The target was 50S ribosomal protein L30 from Candidatus Micrarchaeota.

Target sequence: MKIAVVRIRGIRNISPKIKKTLELLNIERVNNCIVLDDTPQNMGMVKVCKDYVAYGPVSENVLFELLRKRGEKGGRMLREVMENEEIKQAAQKIMHKEKVKDFVDPVFRLHPPRKGYKTIKKPAPEGDLGKREDMDSLLKRMM

Starting minibinder: NVEPFRRFERIERRMSERERRRAVRELVERLSRAGPDAFEGFDRSDLWSAAVLLRAAQKEAKRRGDEELLRMIEELLERLKRLINQ

This is the structural model for those sequences.
């Protein structure tokens, strides 16, 4: 299962352990997004950062749009050089078993979400932090 | 041919447009000369990256009217499509 992780809180008062983990995940900036497999190691790292990120499952359709709108490989936007069908097939392959890093550079740089965050200081559903079942909705507002 | 390709990838961002264009032509010619073995040793990331590079080069060759380069690129792209979809 693929998990999207979005950095939503900044660095203020961040412990060295959490800061290092965010660096290892490549989400050093607010609104940066990564996509990971739900391995015990990856989920352990994400949980270390739970107060700074929103995370949850991503669907194939939303992954396709993420690749198309924000995906880069080797400094080139995929949408500028690849056909939509090829990007769609890449999303299908990623969702089944292939690694995200084989198709895109590790970080998606997203815009702040349309209509904003509820609050970046509270967990879902009252705010935006932590595990969410509605990651597809959040990601669509940030593309 | 995987090592020349990976070396190009590492240094491409530092090249001027003219240097990059010359290096891309050289890489395309090297891959074309290798025939069936052009992509020997390429893993799936290498194959996808090569497709991204060659499609960017294809667009540039079309815009410039470089028919010889375009022909070589299109042949390589057809082969890459088959390898990526295996």
């Amino acid at each position: 299962m693929k998990i999207a992780v979005v950095r939503i809180r900044g660095i203020r008062n961040i412990s060295p352990k959490i800061k290092k983990t965010l660096e290892l995940l490549n989400i050093e900036r607010v609104n940066n997004c990564i996509v990971l497999d739900d391995t015990p190691q990856n989920m352990g790292m994400v949980k270390v950062c739970k107060d700074y990120v929103a995370y949850g499952p991503v669907s194939e359709n939303v992954l396709f749009e993420l690749l198309r709108k924000r995906g880069e490989k080797g400094g080139r936007m995929l949408r500028e050089v690849m056909e939509n069908e090829e990007i769609k097939q890449a999303a299908q392959k990623i969702m089944h078993k292939e690694k995200v890093k084989d198709f895109v550079d590790p970080v998606f740089r997203l815009h702040p979400p349309r209509k904003g965050y509820k609050t970046i200081k509270k967990p879902a559903p009252e705010g935006d932090l932590g595990k969410r079942e509605d990651m597809d909705s959040l990601l669509k507002r940030m593309m | 041919n995987v090592e020349p390709f990976r070396r190009f990838e590492r240094i491409e961002r530092r090249m001027s447009e003219r240097e990059r264009r010359r290096a891309v032509r050289e890489l395309v010619e090297r891959l074309s000369r290798a025939g069936p073995d052009a992509f020997e040793g390429f893993d799936r990331s290498d194959l996808w990256s090569a497709a991204v590079l060659l499609r960017a080069a294809q667009k540039e060759a079309k815009r410039r009217g470089d028919e010889e380069l375009l022909r070589m690129i299109e042949e390589l792209l057809e082969r890459l499509k088959r390898l990526i979809n295996q």

All structures and outcomes described here were computed predictions, unverified by measurement.

## Variant 1: Ser45His/Ser49Pro/Val52Gln

The predicted effect of Ser45His/Ser49Pro/Val52Gln on binding was a severe impairment. In the starting binder's third helix, Ser45 had hydrogen-bonded to target Lys73, and Val52 had rested against target Lys73, Arg76 and Met82. The variant could not be placed reliably. Proline may have distorted the helix, though any of the substitutions could have contributed. The starting sequence remained the working design.

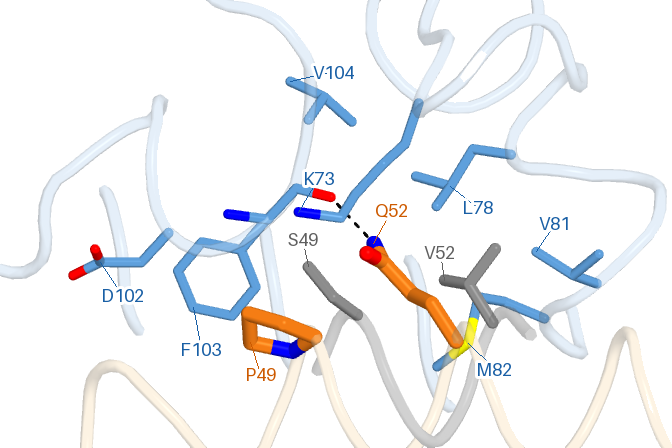
Val52Gln and Ser49Pro near target Lys73, Val81 and Met82, with old side chains gray, new ones orange and target residues blue. The close-ups each come from a single predicted structure, whose polar contacts are dashed; the discussion ignores those that don't recur across predictions.

## Variant 2: Trp48Ile

Introduced into the binder, Trp48Ile lowered predicted affinity and was dropped. From the third helix, Trp48 had contacted target Lys73, Leu78, Met82, Ala90 and Phe103, and hydrogen-bonded to the Phe103 backbone. With isoleucine no dependable binding mode emerged, suggesting that this design relied on the large ring as an anchor.

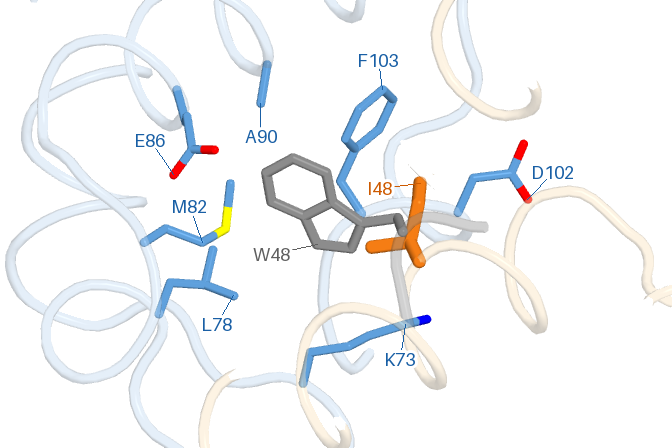
Trp48Ile among target Lys73, Leu78, Met82, Ala90 and Phe103.

## Variant 3: Trp48Ile/Asn85Gln

The Trp48Ile/Asn85Gln pair greatly compromised modelled affinity and was discarded. The tryptophan was again missing, and the binder's placement again uncertain. Asn85, in its fourth helix, had only grazed target Gln89 and Lys93, so the contacts did not explain the steeper decline.

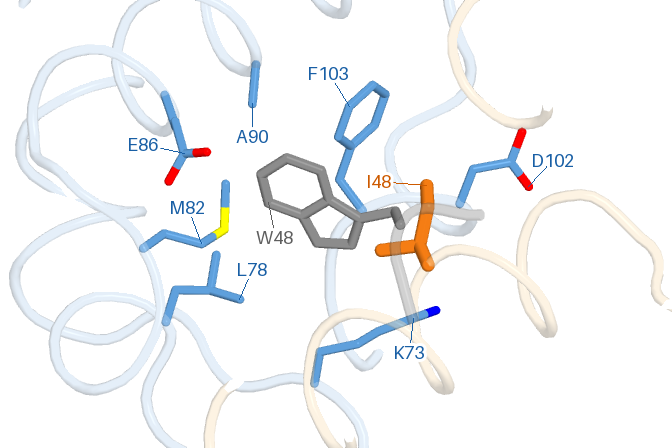
Trp48Ile beside target Met82, Asp102 and Phe103.

## Variant 4: Glu12Arg/Asn85Lys

Glu12Arg/Asn85Lys appeared detrimental to predicted binding and was not kept. In the binder's first helix, Glu12 had formed a salt bridge with target Arg76. Arginine gained a hydrogen bond to the target's Gly74 backbone but put positive charge beside Arg76, a plausible source of repulsion. Binder Lys85 made no lasting contact, and its share was unresolved.

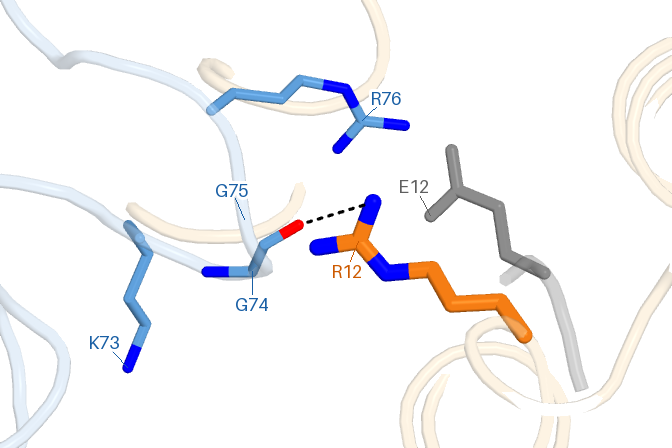
Glu12Arg beside target Gly74 and Arg76.

## Variant 5: Ala51Phe

The Ala51Phe variant's predicted affinity increased, making it the working design. This third-helix alanine had scarcely reached target Met82, whereas phenylalanine lay against both Met82 and Glu86. Aromatic rings pair well with methionine, and the added burial probably explained the gain. Binder Ala56 also met target Val81, while binder Trp48 lost target Leu78.

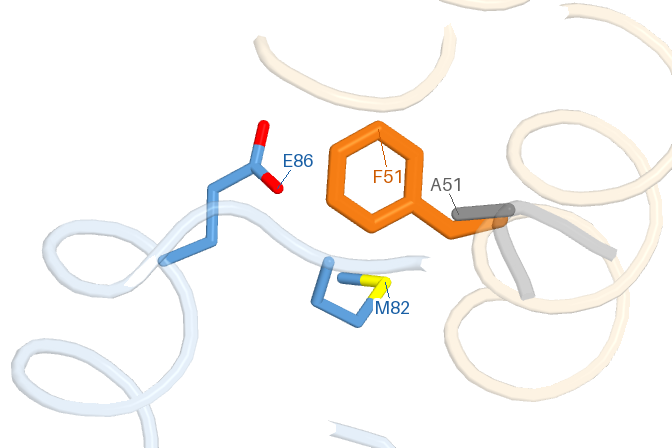
Ala51Phe beside target Met82 and Glu86.

## Variant 6: Trp48Phe/Ser49Gly

Trp48Phe/Ser49Gly brought a predicted improvement in binding, and both substitutions were carried forward. Binder Phe48 still met target Lys73, Met82 and Phe103, but gave up Ala90 and the backbone hydrogen bond. Binder Gly49, like serine, only brushed target Lys73. Target Val81 gained packing from binder Val52 and a backbone hydrogen bond from binder Arg55, although other nearby packing was lost. The smaller residues may have let the helix settle differently.

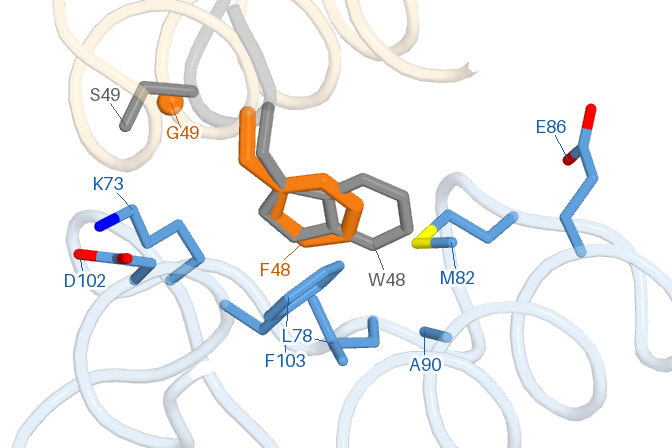
Trp48Phe and Ser49Gly near target Lys73, Met82 and Phe103.

## Variant 7: Arg44Asn/Ile84Tyr

Placed in the working design, Arg44Asn/Ile84Tyr gave a much lower computed affinity and was rejected. Arg44, in the binder's third helix, had formed a salt bridge with target Glu98. Asparagine kept only the packing against target Asp102. In the fourth helix, Tyr84 merely skimmed target Lys93 and Phe103, and binder Asn85 lost a hydrogen bond to Lys93. Both polar losses may have mattered.

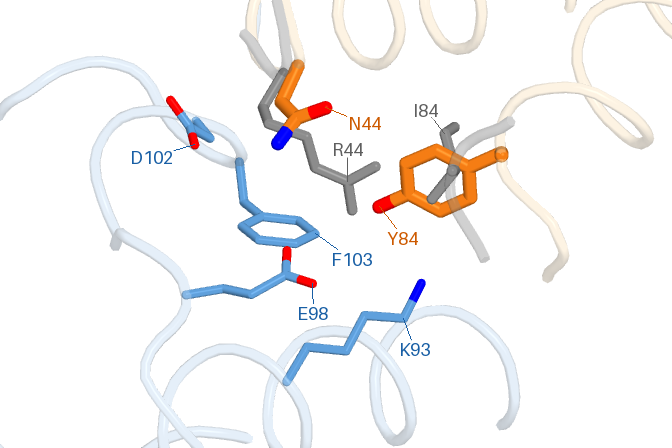
Arg44Asn and Ile84Tyr near target Lys93, Glu98, Asp102 and Phe103.

## Variant 8: Ile11Thr/Phe48Trp/Phe51Lys

The Ile11Thr/Phe48Trp/Phe51Lys combination weakened predicted affinity and was set aside. Binder Trp48 recovered its hydrogen bond to the target's Phe103 backbone, and binder Lys51 stayed against target Met82 while forming a salt bridge with Glu86. Binder position 11 had no stable target contact before or after. The new polar contacts did not explain the decline, which might have reflected the missing ring at 51 or the broken bond between binder Asn85 and target Lys93.

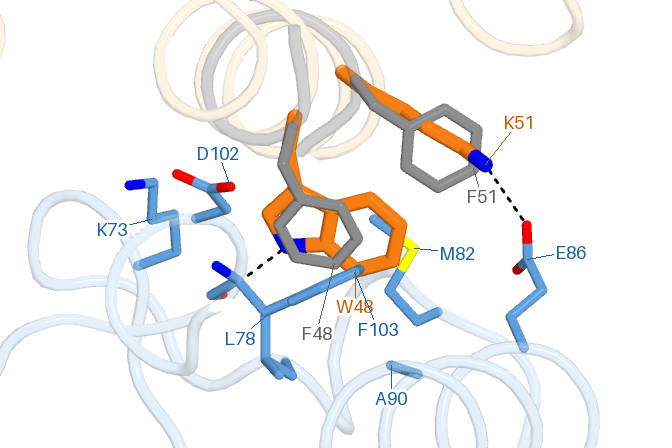
Phe48Trp and Phe51Lys near target Met82, Glu86 and Phe103.

## Variant 9: Glu9Met/Phe48Ile/Glu75Ala

Glu9Met/Phe48Ile/Glu75Ala appeared beneficial to modelled binding and became the working design. Binder Ile48 left target Lys73 and Met82 and sat against Asp102 and Phe103. In the first helix, Met9 came into faint contact with target Gly74 and Arg76, while fourth-helix position 75 stayed off the interface. These contacts offered no clear cause, and no single substitution could be credited. Isoleucine at 48 had hurt the starting design, so its effect seemed to depend on the surrounding sequence.

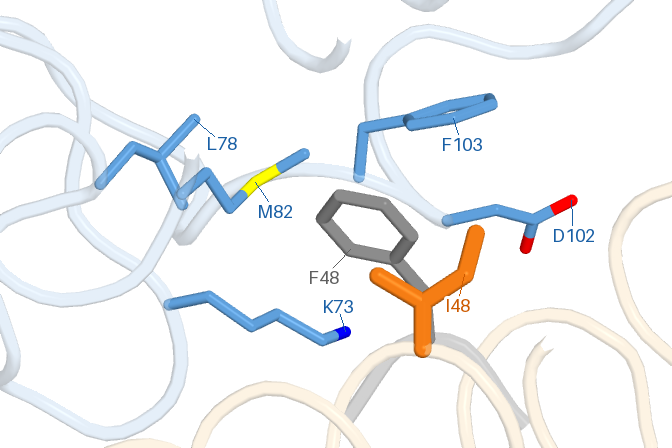
Phe48Ile among target Lys73, Met82, Asp102 and Phe103.

## Variant 10: Phe51Asn

The Phe51Asn variant's predicted affinity fell sharply, so phenylalanine stayed. By now the binder's ring only lightly touched target Val81, Met82 and Glu86. Asparagine held none of these, and binder Asn85 lost its hydrogen bond to target Lys93. The penalty exceeded what such light contacts suggested. Perhaps the ring shielded nonpolar surface, or asparagine, a poor helix former, unsettled the helix.

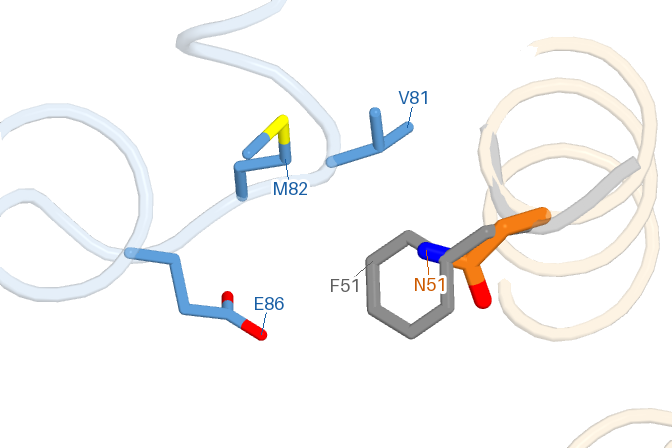
Phe51Asn beside target Val81, Met82 and Glu86.

## Variant 11: Met9Glu/Ile48Trp

For Met9Glu/Ile48Trp, the prediction was a large impairment of binding, and the working design stood. Binder Trp48 regained target Lys73, Met82, Ala90 and the Phe103 backbone, while binder Glu9 had no steady partner. However, binder Val52 lost its packing with target Val81, and binder Arg55 lost its hydrogen bond there. The bulky ring may have shifted the helix, although its effect could not be separated from the loss of methionine.

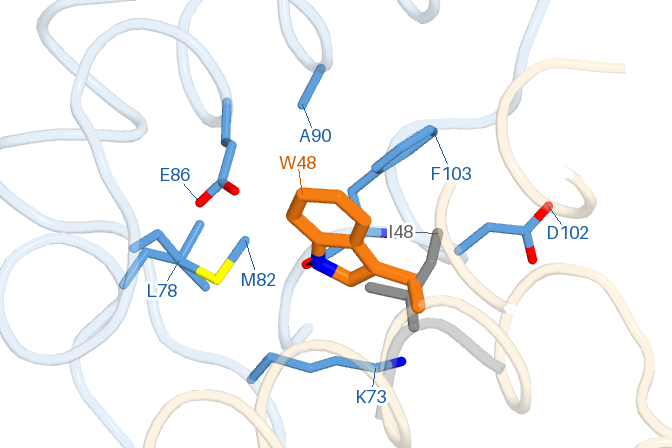
Ile48Trp among target Lys73, Met82, Ala90 and Phe103.

## Variant 12: Pro4Ala/Met9Glu/Ile48Trp

Built into the binder, Pro4Ala/Met9Glu/Ile48Trp gave a far weaker predicted affinity and was discarded. Neither proline nor alanine at first-helix position 4 engaged the target. The other contacts changed as in the previous variant, including the losses at target Val81, so the alanine offered no evident rescue.

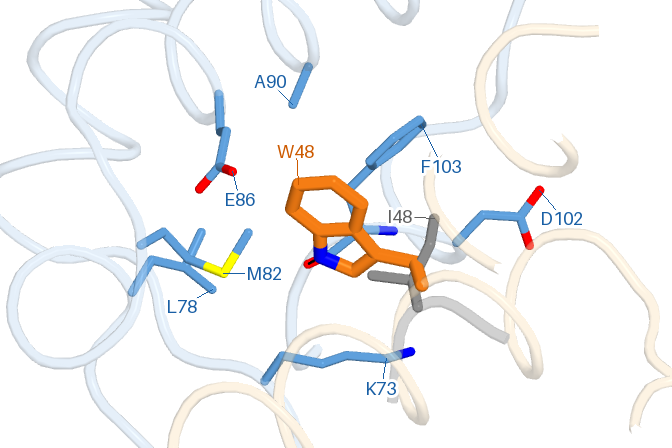
Ile48Trp beside target Met82, Asp102 and Phe103.

## Variant 13: Ser45Asp/Ile48Asn

The Ser45Asp/Ile48Asn pair severely compromised computed affinity and was dropped. Binder Ser45 had hydrogen-bonded to target Lys73 and lain against Asp102, while binder Ile48 had covered target Asp102 and Phe103. The variant yielded no trustworthy complex. Aspartate may have been repelled by Asp102, and polar asparagine may have been a poor partner for Phe103.

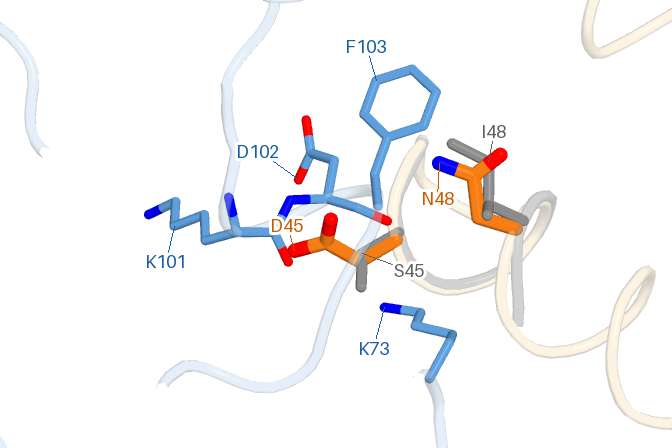
Ser45Asp and Ile48Asn, overlaid on the working design's pose, near target Lys73, Asp102 and Phe103.

## Variant 14: Arg44Asn

Arg44Asn appeared harmful to predicted binding and was not adopted. The binder's asparagine hydrogen-bonded to target Glu98 and Asp102, but the salt bridge with Glu98 was gone. Beside these acidic residues, a neutral amide apparently could not replace a positive charge.

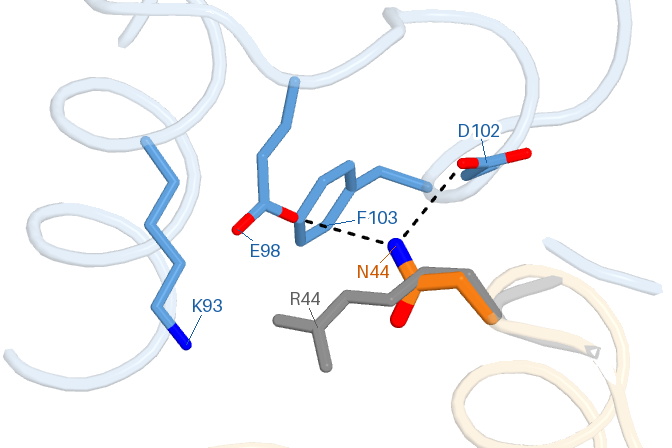
Arg44Asn near target Lys93, Glu98 and Asp102.

## Variant 15: Arg44Lys

The Arg44Lys variant's predicted affinity was roughly maintained, and the working design kept arginine. Lysine preserved the salt bridge with target Glu98 and the packing against Asp102, and likewise sat near the target's positive Lys93. Set beside the asparagine result, this suggested that charge mattered more here than exact shape.

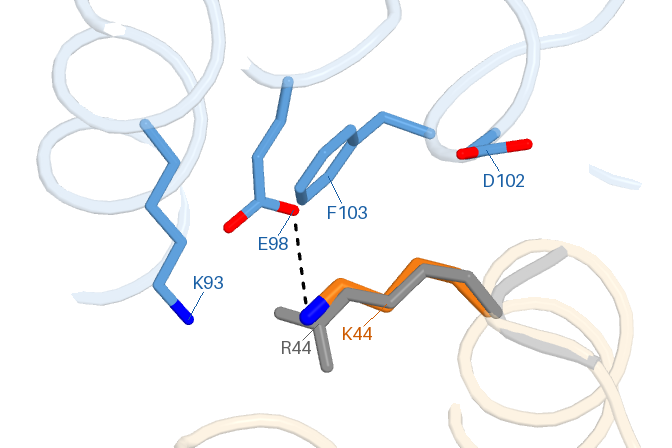
Arg44Lys near target Lys93, Glu98 and Asp102.

## Variant 16: Glu12Trp/Ile48Tyr/Ala56Met

Glu12Trp/Ile48Tyr/Ala56Met brought a major predicted impairment of binding and was rejected. Binder Trp12 lay along target Gly74, Gly75 and Arg76 and hydrogen-bonded to the Gly74 backbone, but forfeited the Arg76 salt bridge. Binder Tyr48 kept target Phe103 and lost Asp102, while third-helix Met56 pressed against target Arg76 and Val81. The added packing may have failed to repay the lost charge pair, but no substitution was tested alone.

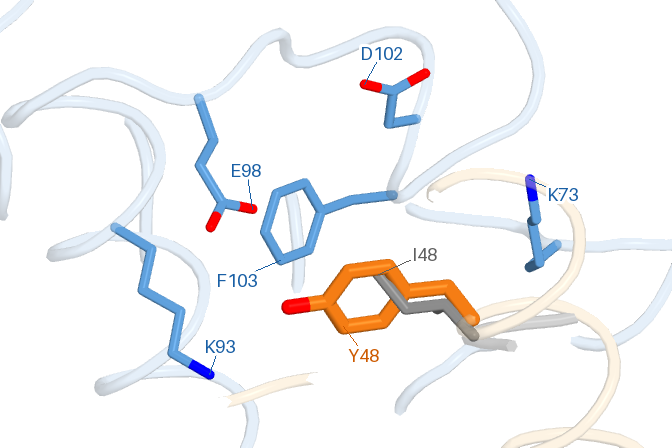
Ile48Tyr near target Lys73, Asp102 and Phe103.

## The final design

The best design was variant 9, predicted to bind far better than the start. Relative to that sequence, it carried Glu9Met/Trp48Ile/Ser49Gly/Ala51Phe/Glu75Ala, and its interface was modelled with confidence.

Final sequence: NVEPFRRFMRIERRMSERERRRAVRELVERLSRAGPDAFEGFDRSDLIGAFVLLRAAQKEAKRRGDEELLRMIEALLERLKRLINQ

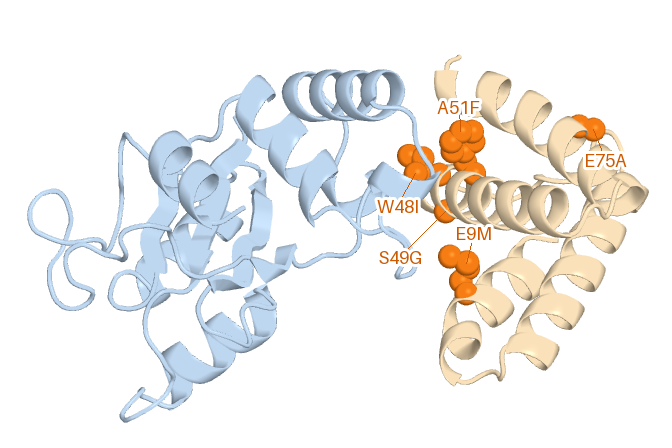
The final complex, with the target pale blue, the binder pale orange and side chains that differ from the start as orange spheres.

The predictions favored an interface carried by the binder's third helix. Position 44 called for a positive side chain facing target Glu98, and position 51 did best with phenylalanine near target Met82. Position 48 suited a hydrophobic residue against target Phe103: tryptophan in the starting sequence, but isoleucine alongside the other retained substitutions.

With less direct support, they favored keeping the binder's small, polar Ser45 by target Lys73, nonpolar Val52 against target Val81, acidic Glu12 opposite target Arg76, and Asn85 bonded to target Lys93. Binder Arg55 and Lys59, never varied, bonded to the target backbone at Val81 and Glu80, respectively, with Arg55 also pairing with target Glu86.

The clearest thing to avoid was asparagine at binder position 44 or 51. Combined substitutions also cautioned against proline within the third helix, an acid at 45, asparagine at 48 and a positive charge at 12.